Substitutions in an antibody Fv against a bacterial helix-turn-helix protein

The starting design was an antibody Fv with these heavy and light variable domains: VH: EVQLVQSGAEVKKPGESLKISCKGSGYDFNIYTIGWVRQMPGKGLEWMGDIFPGNSYTYYSEKFKVQVTISADKSISTAYLQWSSLKASDTAMYYCARINADYGNSIDYWGQGTLVTVSS VL: DIVMTQTPLSLSVTPGQPASISCRSSQSLLLLDGTSALHWYLQKPGQSPQLLIYEASKRFEGVPDRFSGSGSGTDFTLKISRVEAEDVGVYYCMQAYDDPFTFGQGTKVEIK

Its target was a bacterial DNA-binding helix-turn-helix protein, or possibly one domain of it: MRKKEDKYDFRAFGLAIKEARLKRGLTREQVGALIEIDPRYLTNIENKGQHPSIQVLYDLVSLLHVSVDEFFLPGVPSA

Here is the predicted structure of the unmutated complex.
Amino acid sequence: MRKKEDKYDFRAFGLAIKEARLKRGLTREQVGALIEIDPRYLTNIENKGQHPSIQVLYDLVSLLHVSVDEFFLPGVPSA
Amino acid sequence: EVQLVQSGAEVKKPGESLKISCKGSGYDFNIYTIGWVRQMPGKGLEWMGDIFPGNSYTYYSEKFKVQVTISADKSISTAYLQWSSLKASDTAMYYCARINADYGNSIDYWGQGTLVTVSS
Amino acid sequence: DIVMTQTPLSLSVTPGQPASISCRSSQSLLLLDGTSALHWYLQKPGQSPQLLIYEASKRFEGVPDRFSGSGSGTDFTLKISRVEAEDVGVYYCMQAYDDPFTFGQGTKVEIK
């Protein structure tokens, strides 16, 4: 069982999702409609570093074209 | 124009069932969470729970979890608050509330309220 | 549940004078973008509540600029720079940080 201080910090991911969403001119309600989640959950991901489910992670990065490398492979430049 | 229109006032006796409604118009009802807020006579505001009509996911505050049922019918843009057996302590004003996730989960629009009076 | 505490609970104001309402949360409402999940509503007599300020300091559309919000984390203030007769009612703060959303007790504002 992983200690609290060893768990991945999703705060940077959440801010990147927010940035990518805003760049596309989308509201959280519009993104929620597109990937079929409660937009309140997206608010928590973006603003509180809420841990997304694997499915939601996939849907968000696919929809918003966010590279996951910079969050899970630190120091590896994205192409 | 965004509007939330609630069903009319109700006068009931203890033990009776009740279902009140909140119809949304002027926006895409299915993509905004609708909450229910209780205001007992002369008291403040209490969050009861909410529903996301898009997938029917519901949340109930612990105080109300077994007291009420929250539901929605997407085809008619309507959310419901329902009691199977009313108590005198259920006498209150009930508001529906639209949650705007883009505005930090604030309530940007409220229904006009439904007064429920439960008395012998 | 996050407890929201408003002070004062009642406020009598001479027309044209400022008013200030405090709201304190039992835990931080601070979000990653530096805003706070704290919202202000006004319930005028006989009416449903209406949104005034969201995310501590942002005015909702159509809200006069005499209303302003400030604060971060646990301590928040709503200010009315010049109180008008139409501002009478009960003011509530609400946190939307954690479920369930919770409200302060309300601050009744009256004209004296």

All structures were predicted, and every effect came from comparing those predictions, with nothing measured. Residues were numbered sequentially along each chain.

At the start, target Arg40 formed salt bridges with heavy Asp50 and light Asp99 and was surrounded by heavy Thr33, Ile99 and Asn105 and light Phe101. Heavy Ile31 and Tyr32 lay against target Glu29, and heavy Phe52 covered target Ile37 to Pro39. In CDR-H3, Ala101 and Asp102 hydrogen-bonded to target Arg28. The light chain gathered around target Asn47 and Lys48, with light Leu32 also reaching target Arg11 and Leu15, and light Asp33 pairing with target Lys18. Each mutant was built on, and compared with, the best design so far, called the baseline.

Following heavy N55Q, predicted binding was essentially unaltered. This CDR-H2 asparagine only grazed target Glu36 and Asp38. The longer glutamine rested against Glu36, but the closer contact brought no clear advantage, and the substitution was not kept.

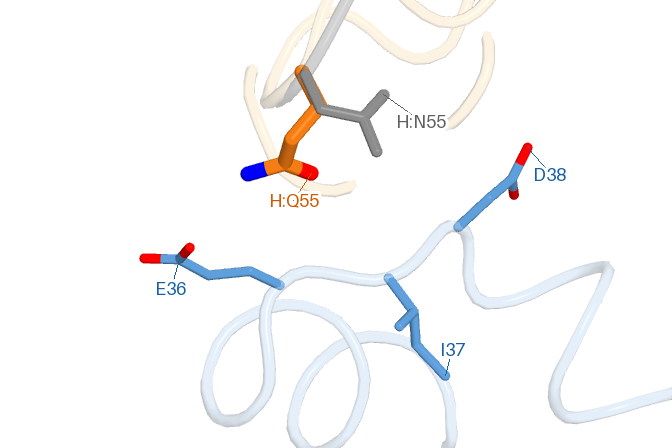
Heavy N55Q, with the old side chain in gray, the new one in orange, and target Glu36, Ile37 and Asp38 in blue. Dashes in these pictures mark polar contacts in a single prediction; the description keeps to bonds found in a majority of the models.

With light L31R, the Fv was predicted to bind less tightly. The CDR-L1 leucine had lain against target Asn47 and Lys48, whereas the arginine mutant could not be placed reliably. A long, positive side chain may have been unwelcome so near the target's lysine.

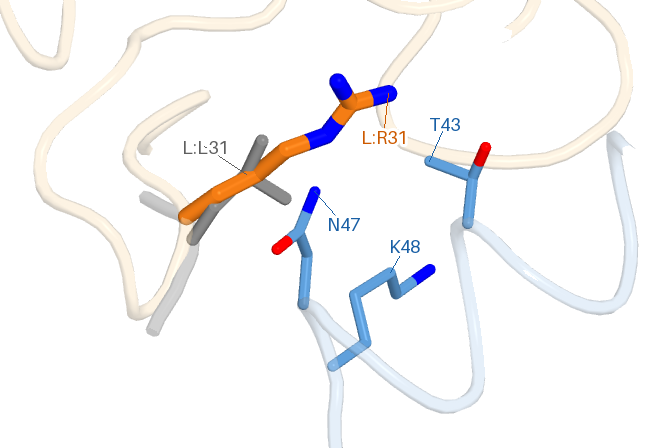
Light L31R with target Thr43, Asn47 and Lys48.

Swapped into the baseline, heavy Y32E severely impaired modelled binding. The CDR-H1 tyrosine had leaned on target Glu29, and no dependable arrangement emerged for the mutant. Glutamate probably did harm both by removing the aromatic surface and by setting one negative charge beside another.

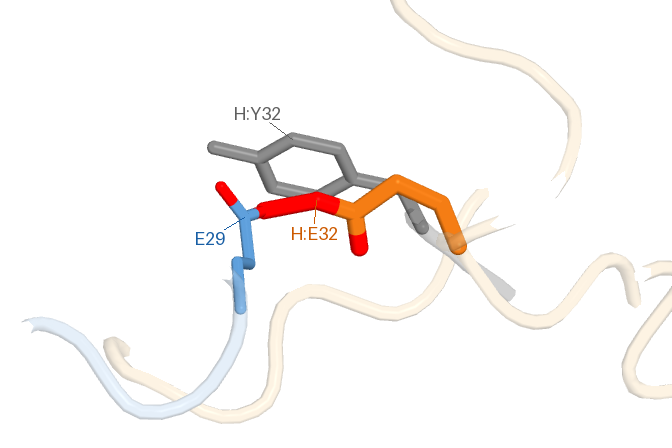
Heavy Y32E with target Glu29.

According to the prediction, the light L31N mutant bound far better than the baseline. Asparagine kept the leucine's contact with target Asn47 and gave up the one with Lys48, while heavy Asp50 came close to the similarly charged target Asp38. These changes did not readily explain the gain, though a small, neutral amide may have suited this polar patch better than leucine or arginine. The mutant became the baseline.

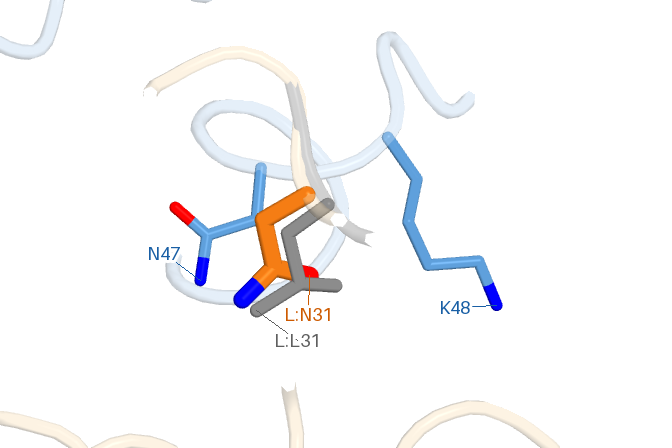
Light L31N with target Asn47 and Lys48.

Carrying heavy N55Q, now alongside light Asn31, the Fv was expected to bind worse than the baseline. In this background heavy Asn55 hydrogen-bonded to the backbone of target Glu36, and glutamine replaced that bond with simple packing. Heavy Asn105 also lost contact with target Arg40. The previously neutral substitution seemed to have become costly because there was now a hydrogen bond to lose.

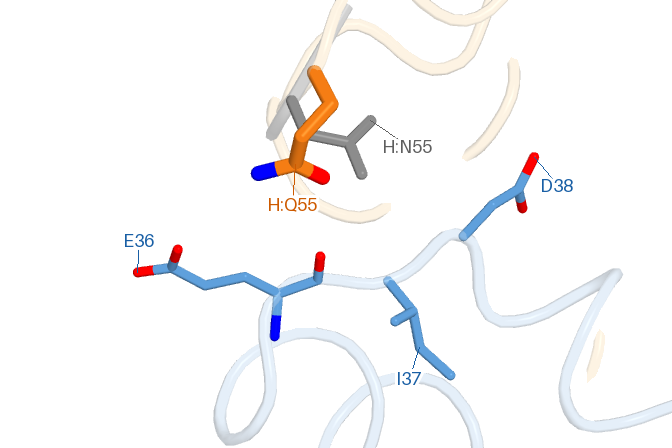
Heavy N55Q with target Glu36, Ile37 and Asp38.

As far as predicted binding went, heavy I31L was strongly detrimental. Both side chains at this CDR-H1 position touched target Glu29 and Ala33, so the contacts did not explain the loss. Isoleucine branches nearer the backbone than leucine, and that shape may have mattered to the fit.

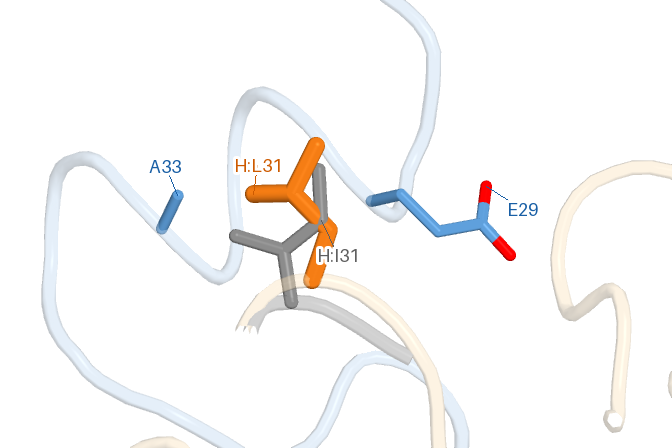
Heavy I31L with target Glu29 and Ala33.

Following heavy A101F, computed binding was greatly reduced. Alanine had nestled against target Arg28 and Pro39 while its backbone hydrogen-bonded to Arg28, Glu29 and Thr43. Phenylalanine added packing against Glu29 and Arg40 but lost the Thr43 bond. Heavy Thr33 also lost its bond to target Asp38, and heavy Phe52 left target Ile37. The ring was probably too large, gaining contacts at its neighbours' expense.

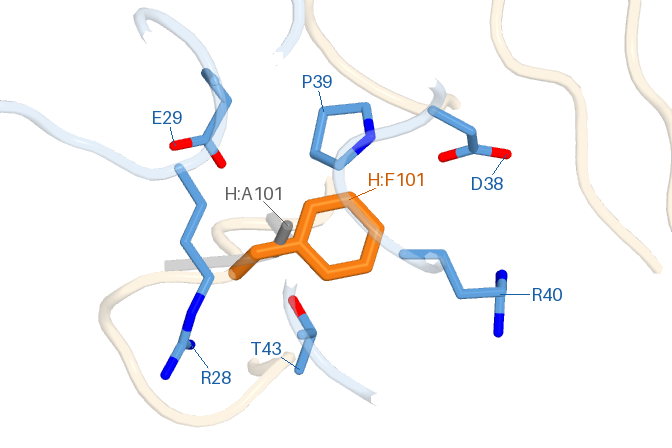
Heavy A101F with target Arg28, Glu29, Asp38, Pro39, Arg40 and Thr43.

With heavy I31V, the modelled Fv appeared to bind less tightly. Valine still met target Ala33 but no longer reached Glu29. It keeps isoleucine's branching and is one carbon smaller, so together with the leucine mutant it suggested that both shape and reach counted here.

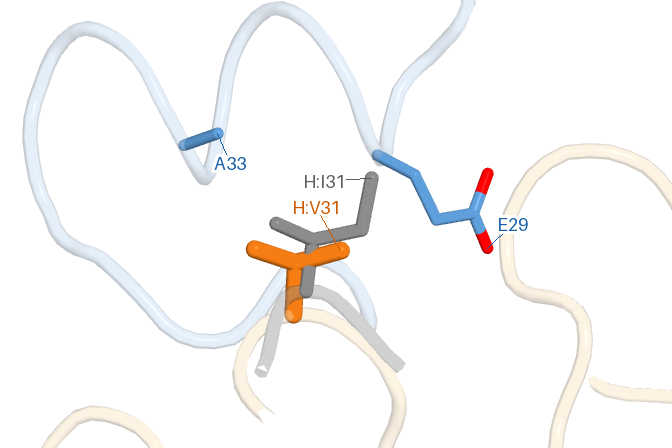
Heavy I31V with target Glu29 and Ala33.

Introduced into the baseline, light Y97V impaired predicted binding. This CDR-L3 residue kept its backbone hydrogen bond to target Lys48, but valine did not lie against the lysine as tyrosine had. The cost could have come from valine's own branched shape in the loop, and the lost contact alone did not establish a need for the ring.

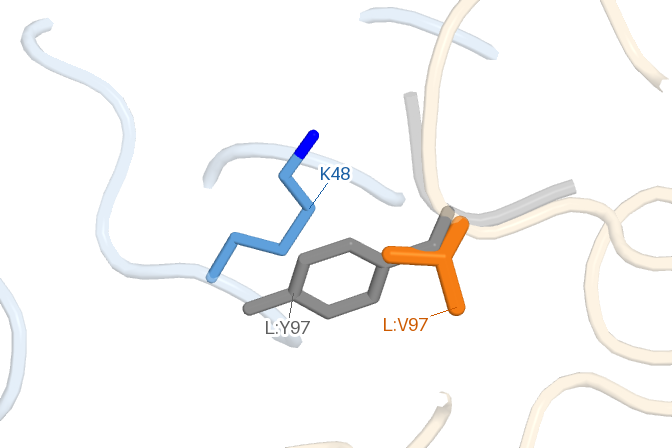
Light Y97V with target Lys48.

The heavy I107L mutant, according to the prediction, bound better than the baseline. Neither isoleucine nor leucine at this CDR-H3 position made lasting contact with the target, so the contacts offered no explanation. An indirect effect on how the loop was supported was possible. The substitution joined light L31N in the baseline.

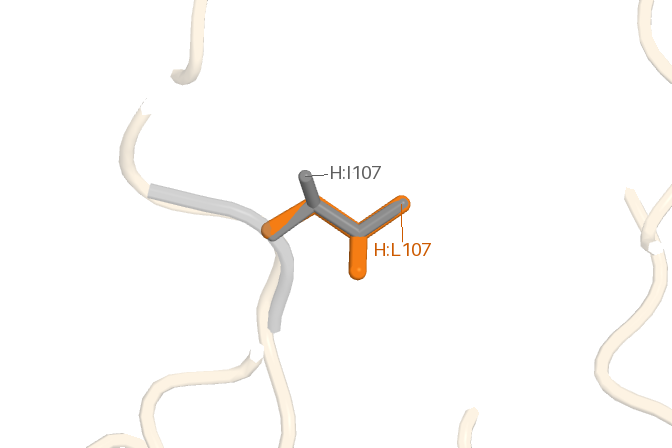
Heavy I107L, with no target residue near enough to be drawn.

Carrying light D99E, the Fv was computed to bind far worse than the baseline. Glutamate preserved the salt bridge to target Arg40, and heavy Thr33 gained packing and a hydrogen bond with that arginine. However, heavy Asn55 lost its bond to target Glu36, and heavy Ala101 its packing against target Arg28. The extra methylene seemed to maintain the charge pair only by shifting the surrounding interface.

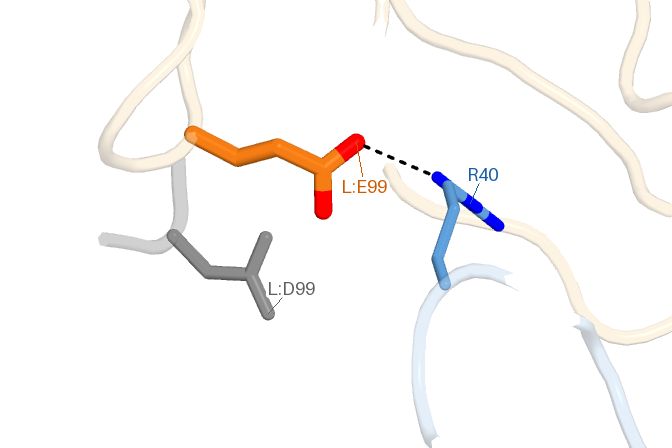
Light D99E with target Arg40.

For modelled binding, light D98G was roughly neutral. The CDR-L3 aspartate had formed a salt bridge with target Lys48, which glycine scarcely reached. That bridge apparently contributed little, as can happen when water competes for both charges. The baseline kept its aspartate.

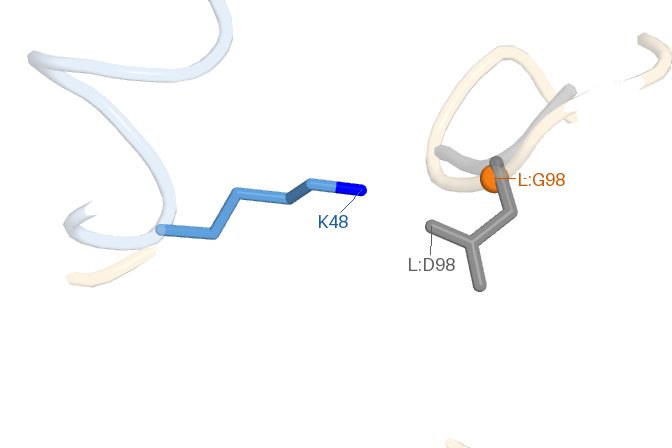
Light D98G with target Lys48.

Following heavy D102N, predicted binding was about the same. The salt bridge to target Arg21 became a hydrogen bond, while contacts with target Thr27, Arg28 and Glu29 persisted. The amide also removed a negative charge from beside Glu29, so weaker attraction and relieved repulsion may have cancelled. The substitution was not carried forward.

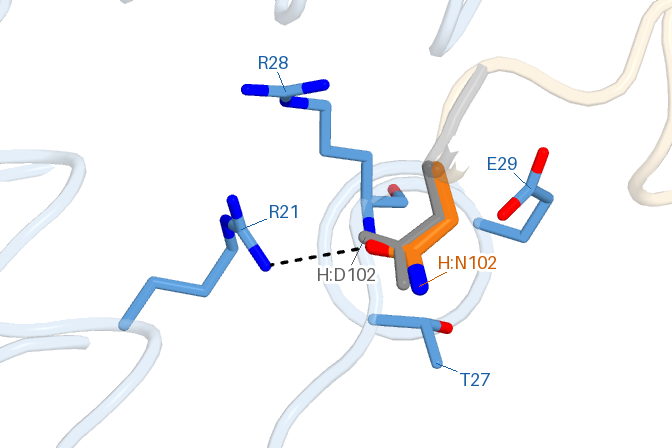
Heavy D102N with target Arg21, Thr27, Arg28 and Glu29.

With light F101Y, the Fv was expected to bind less tightly. Tyrosine retained the CDR-L3 ring's contact with target Arg40 and added a hydrogen bond to it, so the loss was not evident from the contacts. Accommodating a hydroxyl in this crowded site may have cost more than the bond returned.

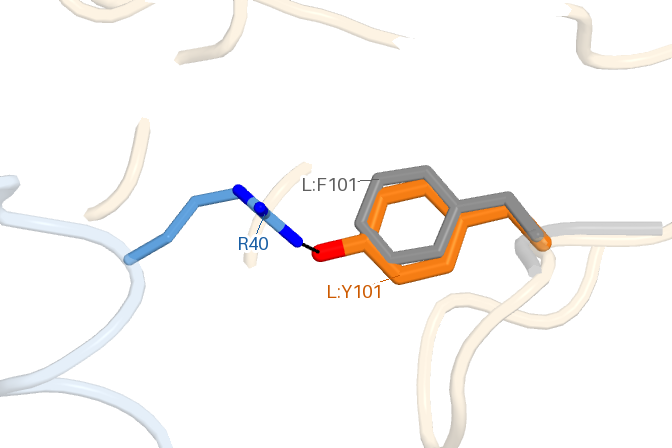
Light F101Y with target Arg40.

Placed in the baseline, heavy N105D weakened computed binding. Asparagine had touched target Arg40 and Thr43 and hydrogen-bonded to the threonine. Aspartate formed a salt bridge with Arg40 but let go of Thr43. The bonds from heavy Ala101 to target Thr43 and from heavy Asn55 to target Glu36 also disappeared. Another acid at an already paired arginine apparently could not repay those losses.

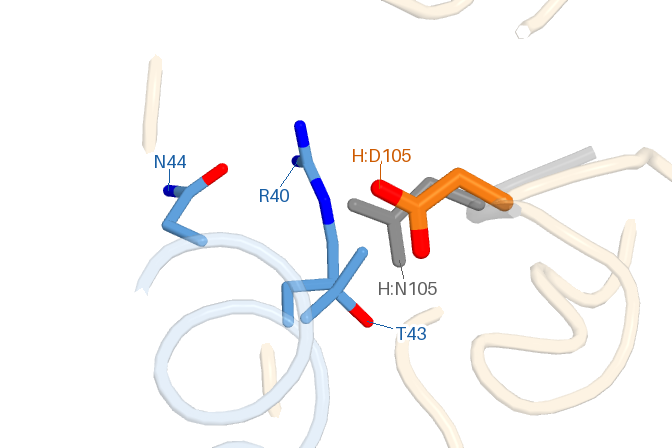
Heavy N105D with target Arg40, Thr43 and Asn44.

In the prediction, the light F101L mutant bound worse than the baseline. Leucine hardly reached target Arg40, against which phenylalanine had rested. Heavy Thr33 picked up contact with the arginine, but heavy Asn55 and Asn105 lost their hydrogen bonds, and heavy Ala101 its packing against target Arg28. With the tyrosine result, this pointed to a preference for a flat, nonpolar ring.

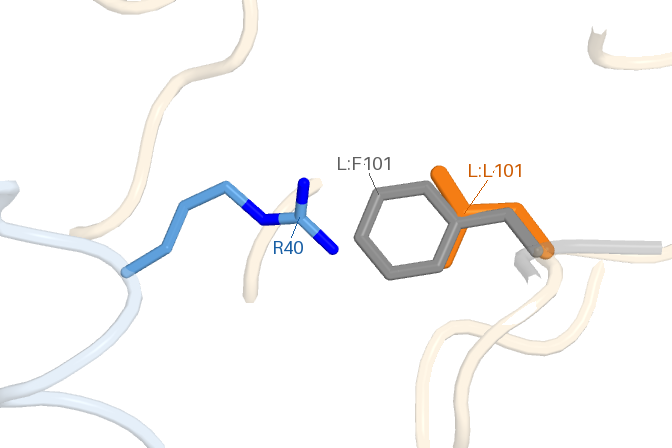
Light F101L with target Arg40.

Carrying heavy A101K, the Fv was predicted to bind far worse than the baseline. Alanine's close fit against target Arg28 and Pro39 gave way to a structure too uncertain to interpret. As with phenylalanine, size was the likely problem, perhaps compounded by a positive charge near target Arg28 and Arg40.

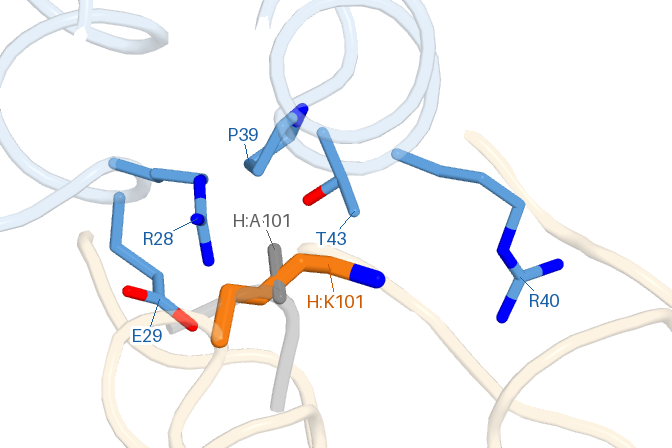
Heavy A101K with target Arg28, Glu29, Pro39, Arg40 and Thr43.

As far as computed binding went, light Y97D was about neutral. Tyrosine's packing and backbone hydrogen bond with target Lys48 dwindled to a glancing contact, and light Asp98 lost its salt bridge to the same lysine. Since this mutant surrendered more than the valine mutant yet fared better, lost packing was unlikely to explain the valine result by itself. The baseline was retained.

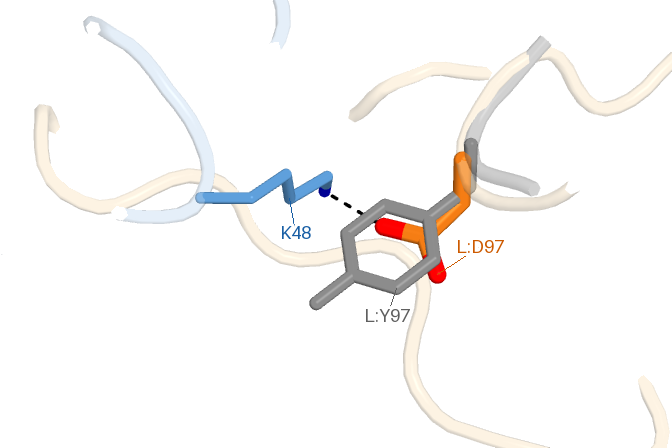
Light Y97D with target Lys48.

The best design overall carried light L31N/heavy I107L. It was predicted to bind far better than the starting Fv, with moderate confidence in the modelled interface.

Its sequences were: VH: EVQLVQSGAEVKKPGESLKISCKGSGYDFNIYTIGWVRQMPGKGLEWMGDIFPGNSYTYYSEKFKVQVTISADKSISTAYLQWSSLKASDTAMYYCARINADYGNSLDYWGQGTLVTVSS VL: DIVMTQTPLSLSVTPGQPASISCRSSQSLLNLDGTSALHWYLQKPGQSPQLLIYEASKRFEGVPDRFSGSGSGTDFTLKISRVEAEDVGVYYCMQAYDDPFTFGQGTKVEIK

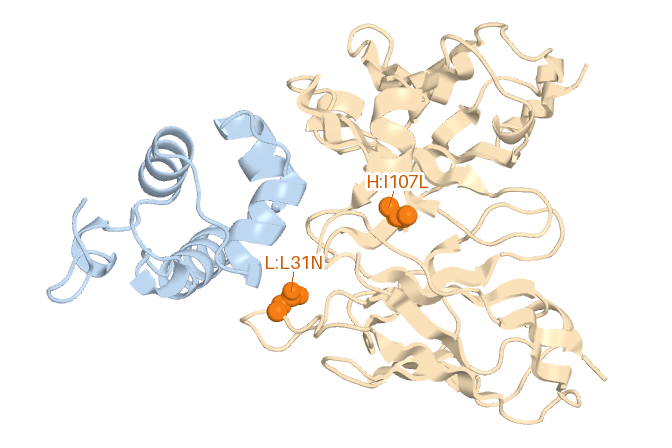
The final complex, with the target in pale blue, the Fv in pale orange and the side chains that differ from the start as orange spheres.

Taken together, the predictions favored a binder that enclosed target Arg40 with aspartates at heavy 50 and light 99, phenylalanine at light 101, and a neutral asparagine at heavy 105 that also held target Thr43. They favored a small alanine at heavy 101, whose backbone bonded to the target, along with isoleucine at heavy 31 and tyrosine at heavy 32 against target Glu29, and asparagine at heavy 55 for the backbone of target Glu36. The gains came from a small amide at light 31, beside target Asn47, and from leucine at heavy 107, which made no steady contact. Heavy Thr33, Asp50, Phe52 and Ile99 and light Leu32 and Asp33 belonged to the interface but were never varied, so their preferences remained untested.

The predictions tolerated losing the charge at light 98 or heavy 102, and accepted aspartate, though not valine, at light 97. They disfavored bulk at heavy 101, like charges placed beside target Glu29 or Lys48, and even modest changes of length or branching at heavy 31 and light 99. Extra hydrogen bonds or salt bridges to target Arg40 came with worse predicted binding each time they appeared, which argued for preserving the existing fit around that arginine.